A tyrosine stood out at the binding site of the target, a cupin domain-containing protein, presenting both an aromatic ring and a hydroxyl group on a largely hydrophobic set of strands.

Target sequence: MTMKPTIIRSTKATESFIKDKKVRDILKTKDWPFGLALVKKTTNDIRAGYDKESDVVYYVLKGKSTCTLNGKKYKVKQGDFIVSPKGTVYKNLKGTTLLAISYPVYDREKRVYVE

Starting minibinder, 83 residues: MEKEKSKRKTLGVFIQISANLKGFSLSDMLEMMKQLDKQVKEFERENKVDDDDAEIDLDRVQLSYDKKKDVLVMELTLLKVKK

The predicted pose of the binder on its target:
């Protein structure tokens, strides 16, 4: 539980290209209890899924889209929060850039896709 | 303050996220996001830029921890989109 002064530059952050999104893992280290990522949703070709162990909150920094939480549809726009506790079946369509905070730190290997 | 380097104008957004590790919860995350929302909206208003006129530069994100204030500070860069 020790936080140390640091600067993390996005160009050194892990970048992932998944079919439906571009992800920058800004904070993903065992020195911190939570993770931070920027997510840009780029296509509607997406599968719903849930996280087995992490609660995730998304803040819509830019854009608008439709998301689903446990099958229910919601329109989201800049300034909205998407609250996805562990076990929540989540899908978000194209159109947004999101800041994601996870607790504990998000682990892609613990996400389960349903469909 | 704007910095002109290319066809797009660089804007800065400073977001403070409090890093309280004891009892960290979903409500703590929501509060941090509410503070983020307020700062982003104020920055856009002050710079007369709406959601359609700017994008987030994923290559220019800085994260630092201010030990004296016990806050995590994230700096996002907004780029003015030329249409």
């Amino acid at each position: 539980m020790t936080m140390k002064p640091t600067i993390i530059r996005s160009t050194k952050a892990t970048e992932s290209f998944i079919k439906d999104k571009k992800v920058r893992d800004i904070l993903k280290t065992k020195d911190w209890p939570f993770g931070l990522a920027l997510v840009k949703k780029t296509t509607n070709d997406i599968r719903a899924g849930y996280d087995k162990e992490s609660d995730v909150v998304y803040y819509v920094l830019k854009g608008k889209s439709t998301c689903t939480l446990n099958g229910k549809k919601y329109k989201v726009k800049q300034g909205d929060f998407i609250v996805s506790p562990k076990g929540t079946v989540y899908k978000n369509l194209k159109g947004t850039t999101l800041l994601a905070i996870s607790y504990p730190v998000y682990d892609r290997e613990k996400r389960v896709y349903v469909e | 303050m704007e910095k002109e380097k290319s066809k797009r104008k660089t804007l800065g957004v400073f977001i403070q996220i409090s890093a309280n590790l004891k009892g960290f919860s979903l409500s703590d995350m929501l509060e941090m996001m509410k503070q983020l929302d307020k700062q982003v909206k104020e920055f856009e208003r002050e710079n007369k830029v709406d959601d359609d006129d700017a994008e987030i530069d994923l290559d220019r994100v800085q994260l630092s921890y201010d030990k004296k204030k016990d806050v995590l500070v994230m700096e996002l860069t907004l780029l003015k989109v030329k249409k």

Every structure here was predicted, and every binding outcome was inferred from those structures, not measured.

In the starting design, the binder's first helix lay across that tyrosine, Tyr59, and the target's Val57, Phe81 and Ile101. The binder's second strand formed backbone hydrogen bonds with target Ile8 and Ser10. Each variant carried one mutation in the binder and was compared with the best design so far, termed the reference.

## Leu26 to Ile

Carrying Leu26 to Ile in the first helix, the binder was predicted to bind better than the starting design. Leucine had only grazed target Val57, whereas isoleucine rested against target Asp55, Val83 and Pro85. Branching nearer the backbone apparently suited this patch, outweighing losses that included the salt bridge from binder Glu44 to target Lys62. This variant became the reference.

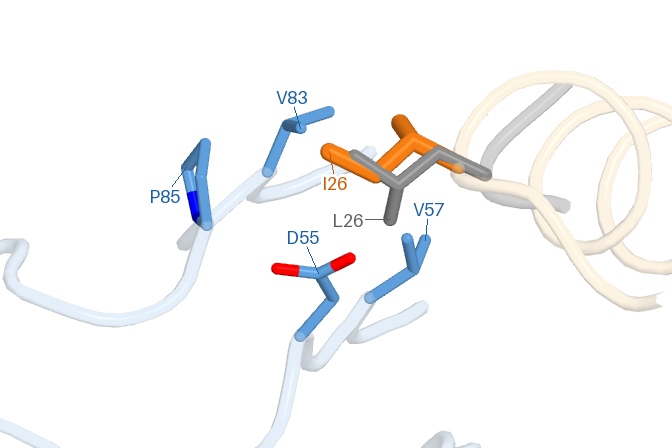
Leu26 to Ile, with the old side chain in gray, the new one in orange, and target Asp55, Val57, Val83 and Pro85 in blue. Throughout, dashed lines are the polar contacts of just the one model drawn; the text follows the consensus of the predictions, so the two can differ.

## Gln62 to Val

Gln62 to Val, in the second strand, made no appreciable difference to predicted binding. Both side chains merely brushed target Ile7, Ile8 and Arg9. Valine generally favors strands, but it found no additional packing here, and glutamine was retained.

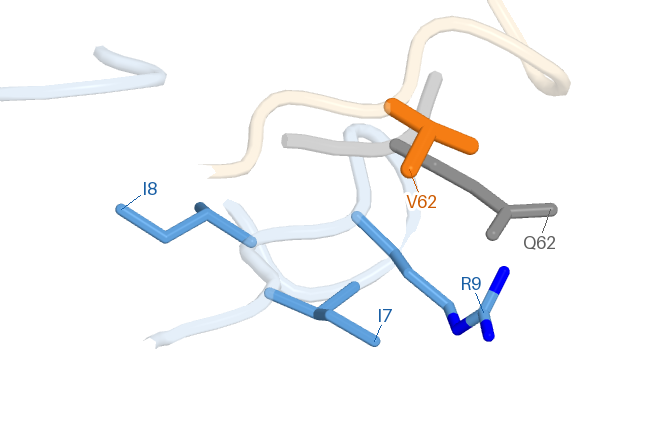
Gln62 to Val beside target Ile7, Ile8 and Arg9.

## Phe24 to Asn

Judged against the reference, the Phe24 to Asn variant had a modelled hold that was neither firmer nor looser. The ring of this loop residue had lain against target Pro33, Phe34 and Tyr103, which asparagine scarcely reached, and binder Leu21 also lost target Pro33. That packing seemingly contributed little overall. The reference was unchanged.

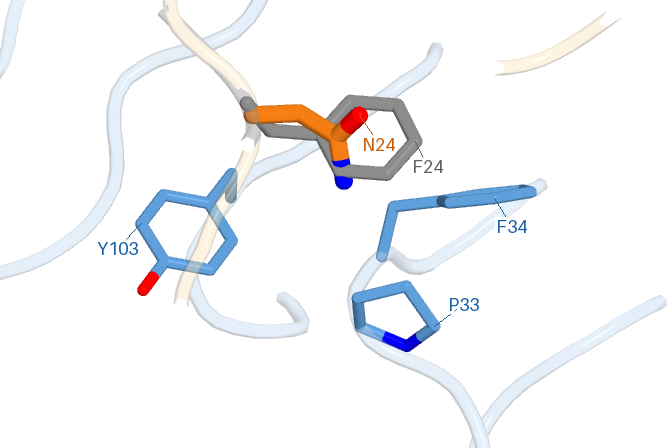
Phe24 to Asn beside target Pro33, Phe34 and Tyr103.

## Asp37 to Leu

When Asp37 to Leu was applied, binding was expected to weaken greatly. From the first helix, aspartate had hydrogen-bonded to target Tyr59 while contacting both that residue and target Phe81. With leucine, the binder could not be placed reliably. Leucine cannot accept a hydrogen bond, which suggested that this particular polar contact helped seat the helix. Aspartate was kept.

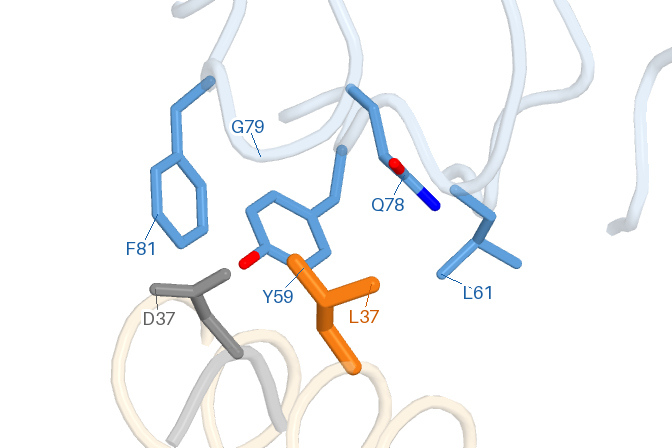
Asp37 to Leu with target Tyr59, Leu61, Gln78, Gly79 and Phe81.

## Met29 to Ser

Met29 to Ser, also in the first helix, gave a better predicted binder than the reference. Methionine had spanned target Asp55, Val57, Ile101, Ser102 and Tyr103; serine kept only Val57 and Ile101. The binder shifted, bringing its Ile26 onto target Val57 and its Glu55 into a salt bridge with target Lys40, while its Asp51 lost one with target Lys62. The smaller residue may have allowed a better overall seating. The mutation was carried forward.

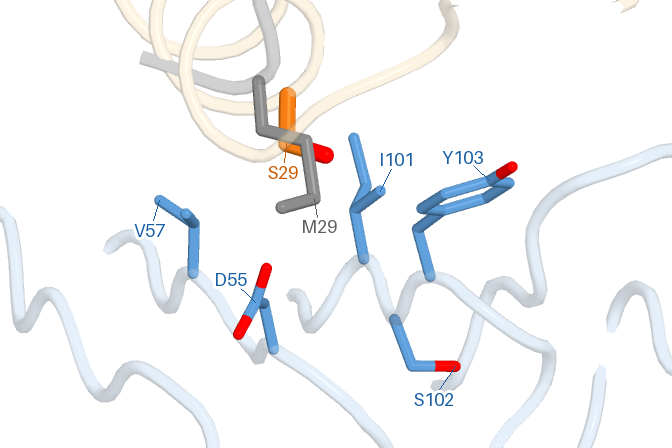
Met29 to Ser with target Asp55, Val57, Ile101, Ser102 and Tyr103.

## Leu36 to Tyr

With Leu36 to Tyr in its first helix, the binder was severely impaired in predicted binding. Leucine had leaned on target Tyr59, whereas the new tyrosine contacted target Leu61 and hydrogen-bonded to its backbone. The pose moved, and binder Ile26 lost target Asp55 and Val83. The bulky polar ring probably displaced the helix at a cost the new bond could not repay. Leucine stayed.

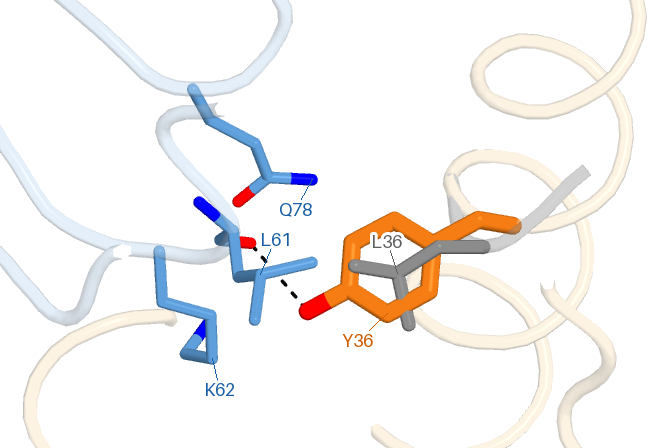
Leu36 to Tyr near target Leu61, Lys62 and Gln78, with the old binder superposed on the new pose.

## Leu58 to Thr

Leu58 to Thr made computed binding much weaker. This second-strand leucine had contacted target Ile26 and bonded through its backbone to target Ser10. Threonine instead contacted target Leu38 and bonded through its backbone to target Arg24, which exchanged its salt bridge with binder Asp57 for one with binder Asp59. A smaller, more polar side chain seemed to settle the strand less favorably, and the variant was discarded.

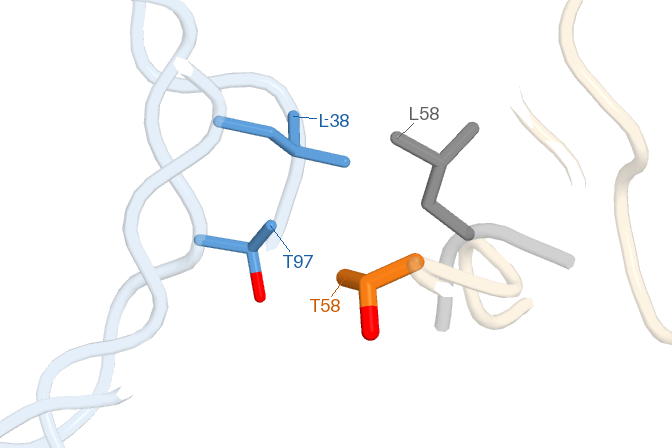
Leu58 to Thr near target Leu38 and Thr97, with the old binder superposed on the new pose.

## Asp37 to Glu

Relative to the reference, the Asp37 to Glu variant had a far looser predicted hold. Aspartate had bonded to target Tyr59 and touched target Phe81, but glutamate yielded no dependable arrangement of the complex. Since the charge was preserved and the chain was only one methylene longer, this result and the leucine variant together implied a need for a precisely placed acceptor. Aspartate again remained.

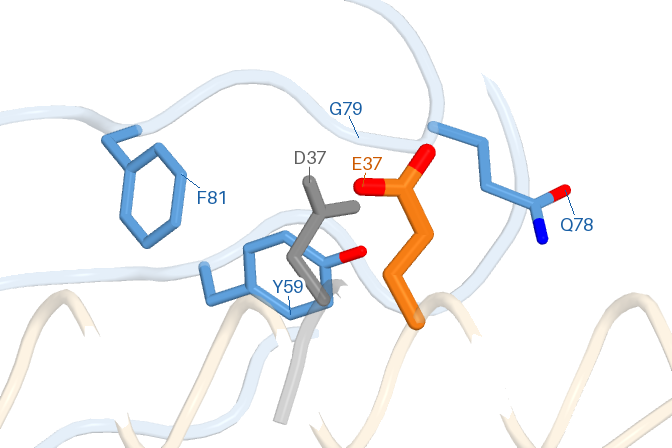
Asp37 to Glu with target Tyr59, Gln78, Gly79 and Phe81.

## Leu76 to Ile

When Leu76 to Ile was introduced into the third strand, binding was predicted to weaken sharply. Leucine had lightly touched target Leu36 and Leu99, isoleucine reached only the latter, and binder Ile56 lost target Lys62. These small changes did not explain so large an effect, although altered branching might have disturbed the binder's own packing. The mutation was dropped.

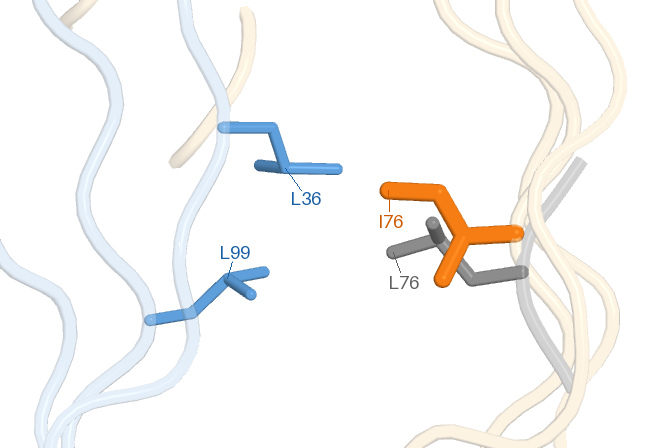
Leu76 to Ile beside target Leu36 and Leu99.

## Ser64 to Asn

Ser64 to Asn, in the second strand, produced a binder expected to outperform the reference. Both residues made only glancing contact with target Pro5 and Trp32, and binder Arg60 lost its packing against target Ile7. The contacts did not account for the improvement. This variant became the reference, retaining Ile26 and Ser29.

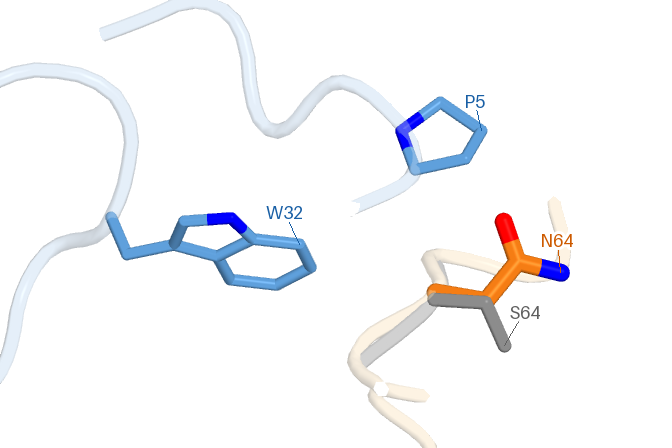
Ser64 to Asn beside target Pro5 and Trp32.

## Asp57 to Glu

Carrying Asp57 to Glu, the binder fell below the reference in predicted binding. Aspartate had joined the second strand to target Arg24 through a salt bridge, whereas glutamate found no lasting partner. Binder Glu44 also lost its hydrogen bond to target Gln78. Despite new contacts from binder Phe24 and Arg60, the longer chain apparently put its charge in a less useful place, and it was not adopted.

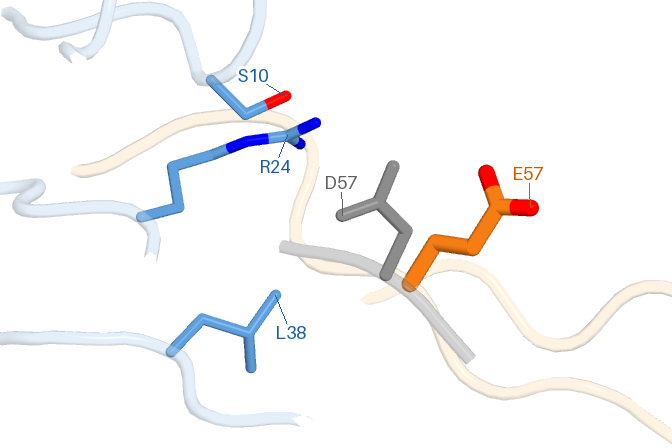
Asp57 to Glu with target Ser10, Arg24 and Leu38.

## Lys48 to Asp

Lys48 to Asp left modelled binding about the same. Neither residue at this loop position engaged the target consistently, which probably explained why even a charge reversal was tolerated. The reference kept lysine.

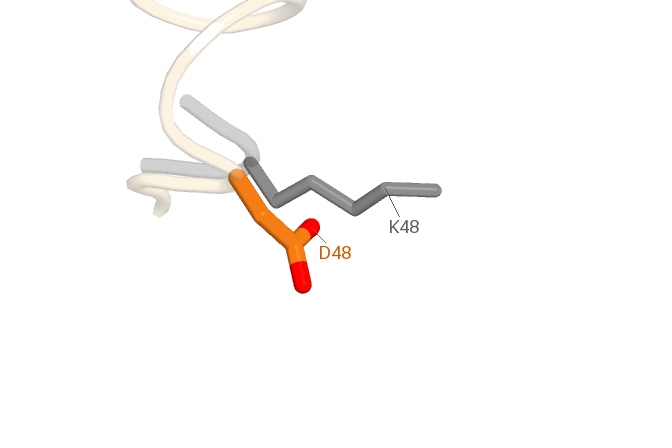
Lys48 to Asp, with no target residue near enough to be drawn.

## Met32 to Glu

Compared with the reference, the Met32 to Glu variant had a much looser computed hold. Methionine had extended from the first helix onto target Phe34 and Ile101, and with glutamate the binder's position became uncertain. Burying a carboxylate against these nonpolar residues would strip away its water without supplying a partner, a plausible cause of the loss. Methionine was retained.

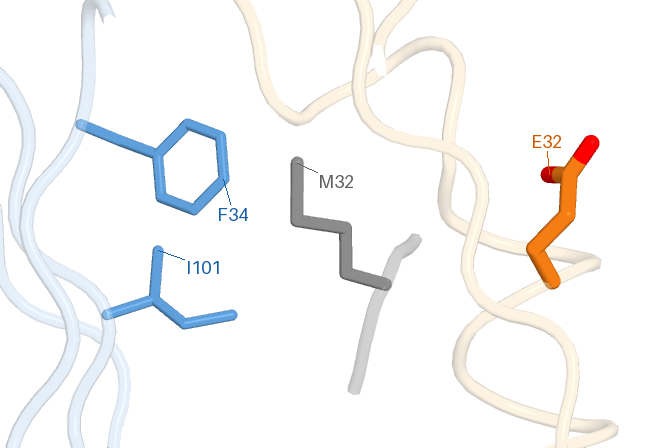
Met32 to Glu near target Phe34 and Ile101, with the variant superposed on the earlier design's pose.

## Tyr65 to His

When Tyr65 to His was applied in the second strand, binding was expected to weaken. Tyrosine had contacted target Met3 and Trp32, while histidine kept only Met3. The smaller, more polar ring presumably covered this hydrophobic pair less well, and the reference stood.

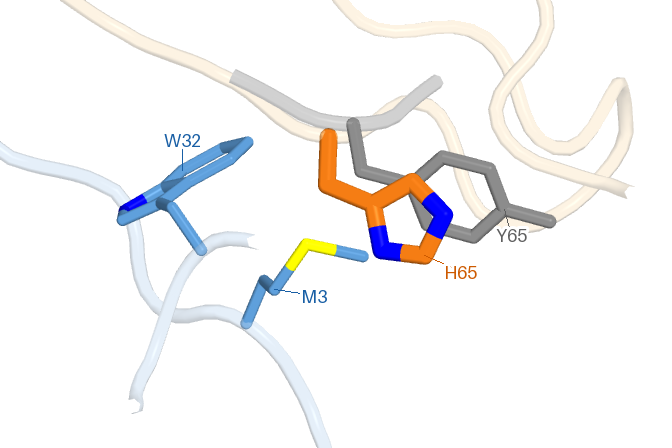
Tyr65 to His beside target Met3 and Trp32.

## Leu63 to Ile

Leu63 to Ile gave a far poorer predicted binder than the reference. At this second-strand position, both residues paired their backbone with that of target Thr6 and lay against target Leu27 and Trp32. The unchanged contacts offered no explanation, though side-chain shape may have mattered, since the two residues are isomers. The mutation was set aside.

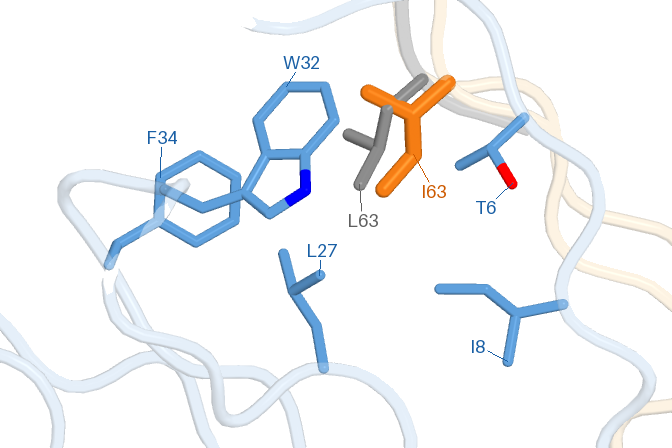
Leu63 to Ile with target Thr6, Ile8, Leu27, Trp32 and Phe34.

## Leu63 to Phe

Bearing Leu63 to Phe, the binder was greatly impaired in modelled binding. The ring kept target Leu27 and reached target Phe34 and Leu36, but gave up target Trp32 and the backbone bond to target Thr6. Binder Ile56 also lost target Leu61 and Lys62. The larger side chain probably could not fit without disrupting strand pairing, and leucine was kept.

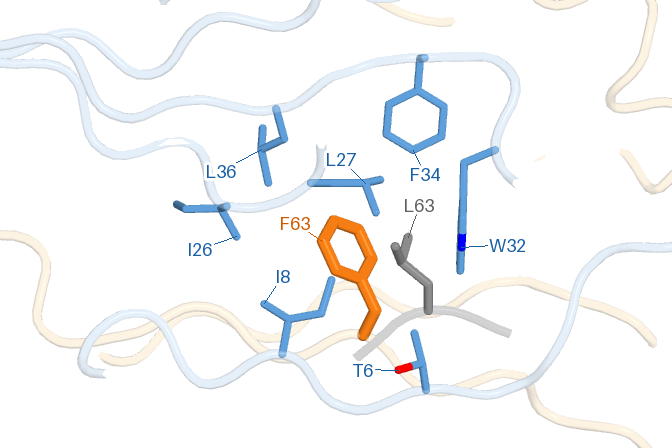
Leu63 to Phe among target residues including Thr6, Leu27, Trp32, Phe34 and Leu36.

## Leu63 to Met

Leu63 to Met made predicted binding weaker. Methionine preserved leucine's contacts and added target Phe34, although binder Tyr65 lost target Met3. Its flexibility may have made it less damaging than isoleucine or phenylalanine, but all three results pointed to a preference for leucine's shape over hydrophobicity alone. The reference was unchanged.

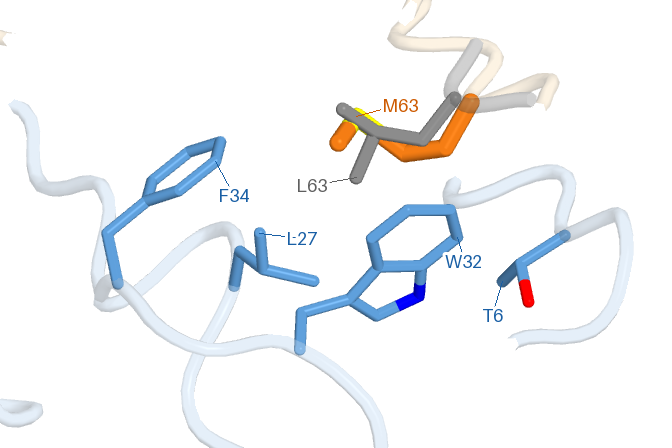
Leu63 to Met with target Thr6, Leu27, Trp32 and Phe34.

## Asn64 to Tyr

Judged against the reference, the Asn64 to Tyr variant was predicted to hold the target far more loosely. Tyrosine pressed against target Pro5, which asparagine had only skimmed. Along the same strand, however, binder Asp59 lost its backbone bond to target Ser10, and binder Leu58 and Val61 lost target Ile26 and Leu36, respectively. Accommodating the ring may have pulled the strand out of position. Asparagine stayed.

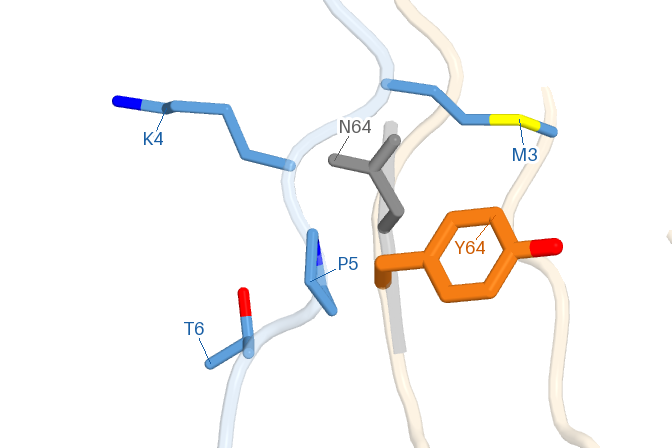
Asn64 to Tyr near target Met3, Lys4, Pro5 and Thr6, with the old binder superposed on the new pose.

## Leu36 to His

Leu36 to His yielded a binder expected to be much poorer than the reference. Where leucine had rested on target Tyr59, histidine left the complex without a trustworthy placement. As with tyrosine, a rigid polar ring seemed an inadequate substitute for an aliphatic side chain at this point on the helix. The mutation was not kept.

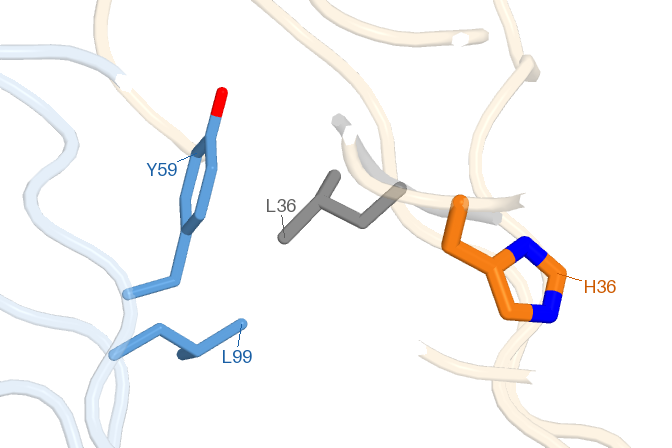
Leu36 to His near target Tyr59 and Leu99, with the variant superposed on the earlier design's pose.

## The final design and the target's preferences

The best design combined Leu26 to Ile, Met29 to Ser and Ser64 to Asn. It was predicted to bind far better than the starting design, and its interface was modelled with confidence.

Final sequence: MEKEKSKRKTLGVFIQISANLKGFSISDSLEMMKQLDKQVKEFERENKVDDDDAEIDLDRVQLNYDKKKDVLVMELTLLKVKK

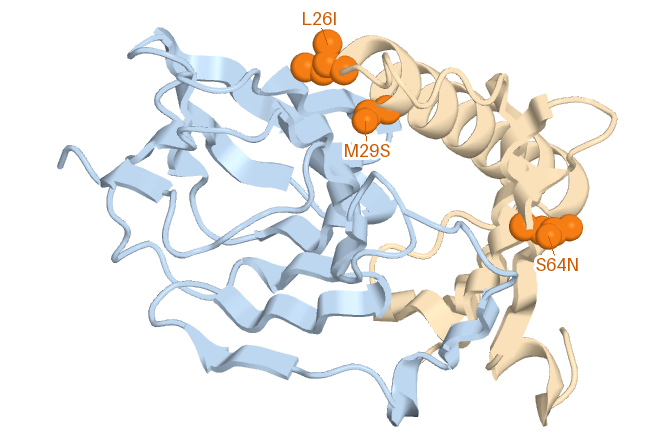
The final complex, with the target in pale blue, the binder in pale orange and the side chains that differ from the start as orange spheres.

Along the binder's first helix, the predictions favored isoleucine at position 26 against target Val83 and Pro85, and a small serine at 29 over target Val57 and Ile101. They also favored nonpolar methionine at 32 against target Phe34 and Ile101. Target Tyr59 was best served by aliphatic leucine at binder position 36 and a short hydrogen-bond acceptor, aspartate, at 37.

In the binder's strands, the predictions favored backbone pairing with target Thr6, Ile8 and Ser10, supported by aspartate at 57 for target Arg24. Leucine was preferred at 58 for target Ile26 and at 63 for target Leu27 and Trp32, and tyrosine at 65 for target Met3 and Trp32. Binder Asn64 and Leu76 were preferred for less evident reasons, while positions 24, 48 and 62 each tolerated the one substitution tried.

The changes to avoid, on these predictions, were longer acids at binder positions 37 and 57, leucine at 37, a negative charge at 32, polar rings at 36, a bulky ring at 64, and smaller, more polar residues at 58 and 65. Even conservative hydrophobic replacements were disfavored at 63 and 76, suggesting that this target required a match in side-chain length and branching as well as in chemical class.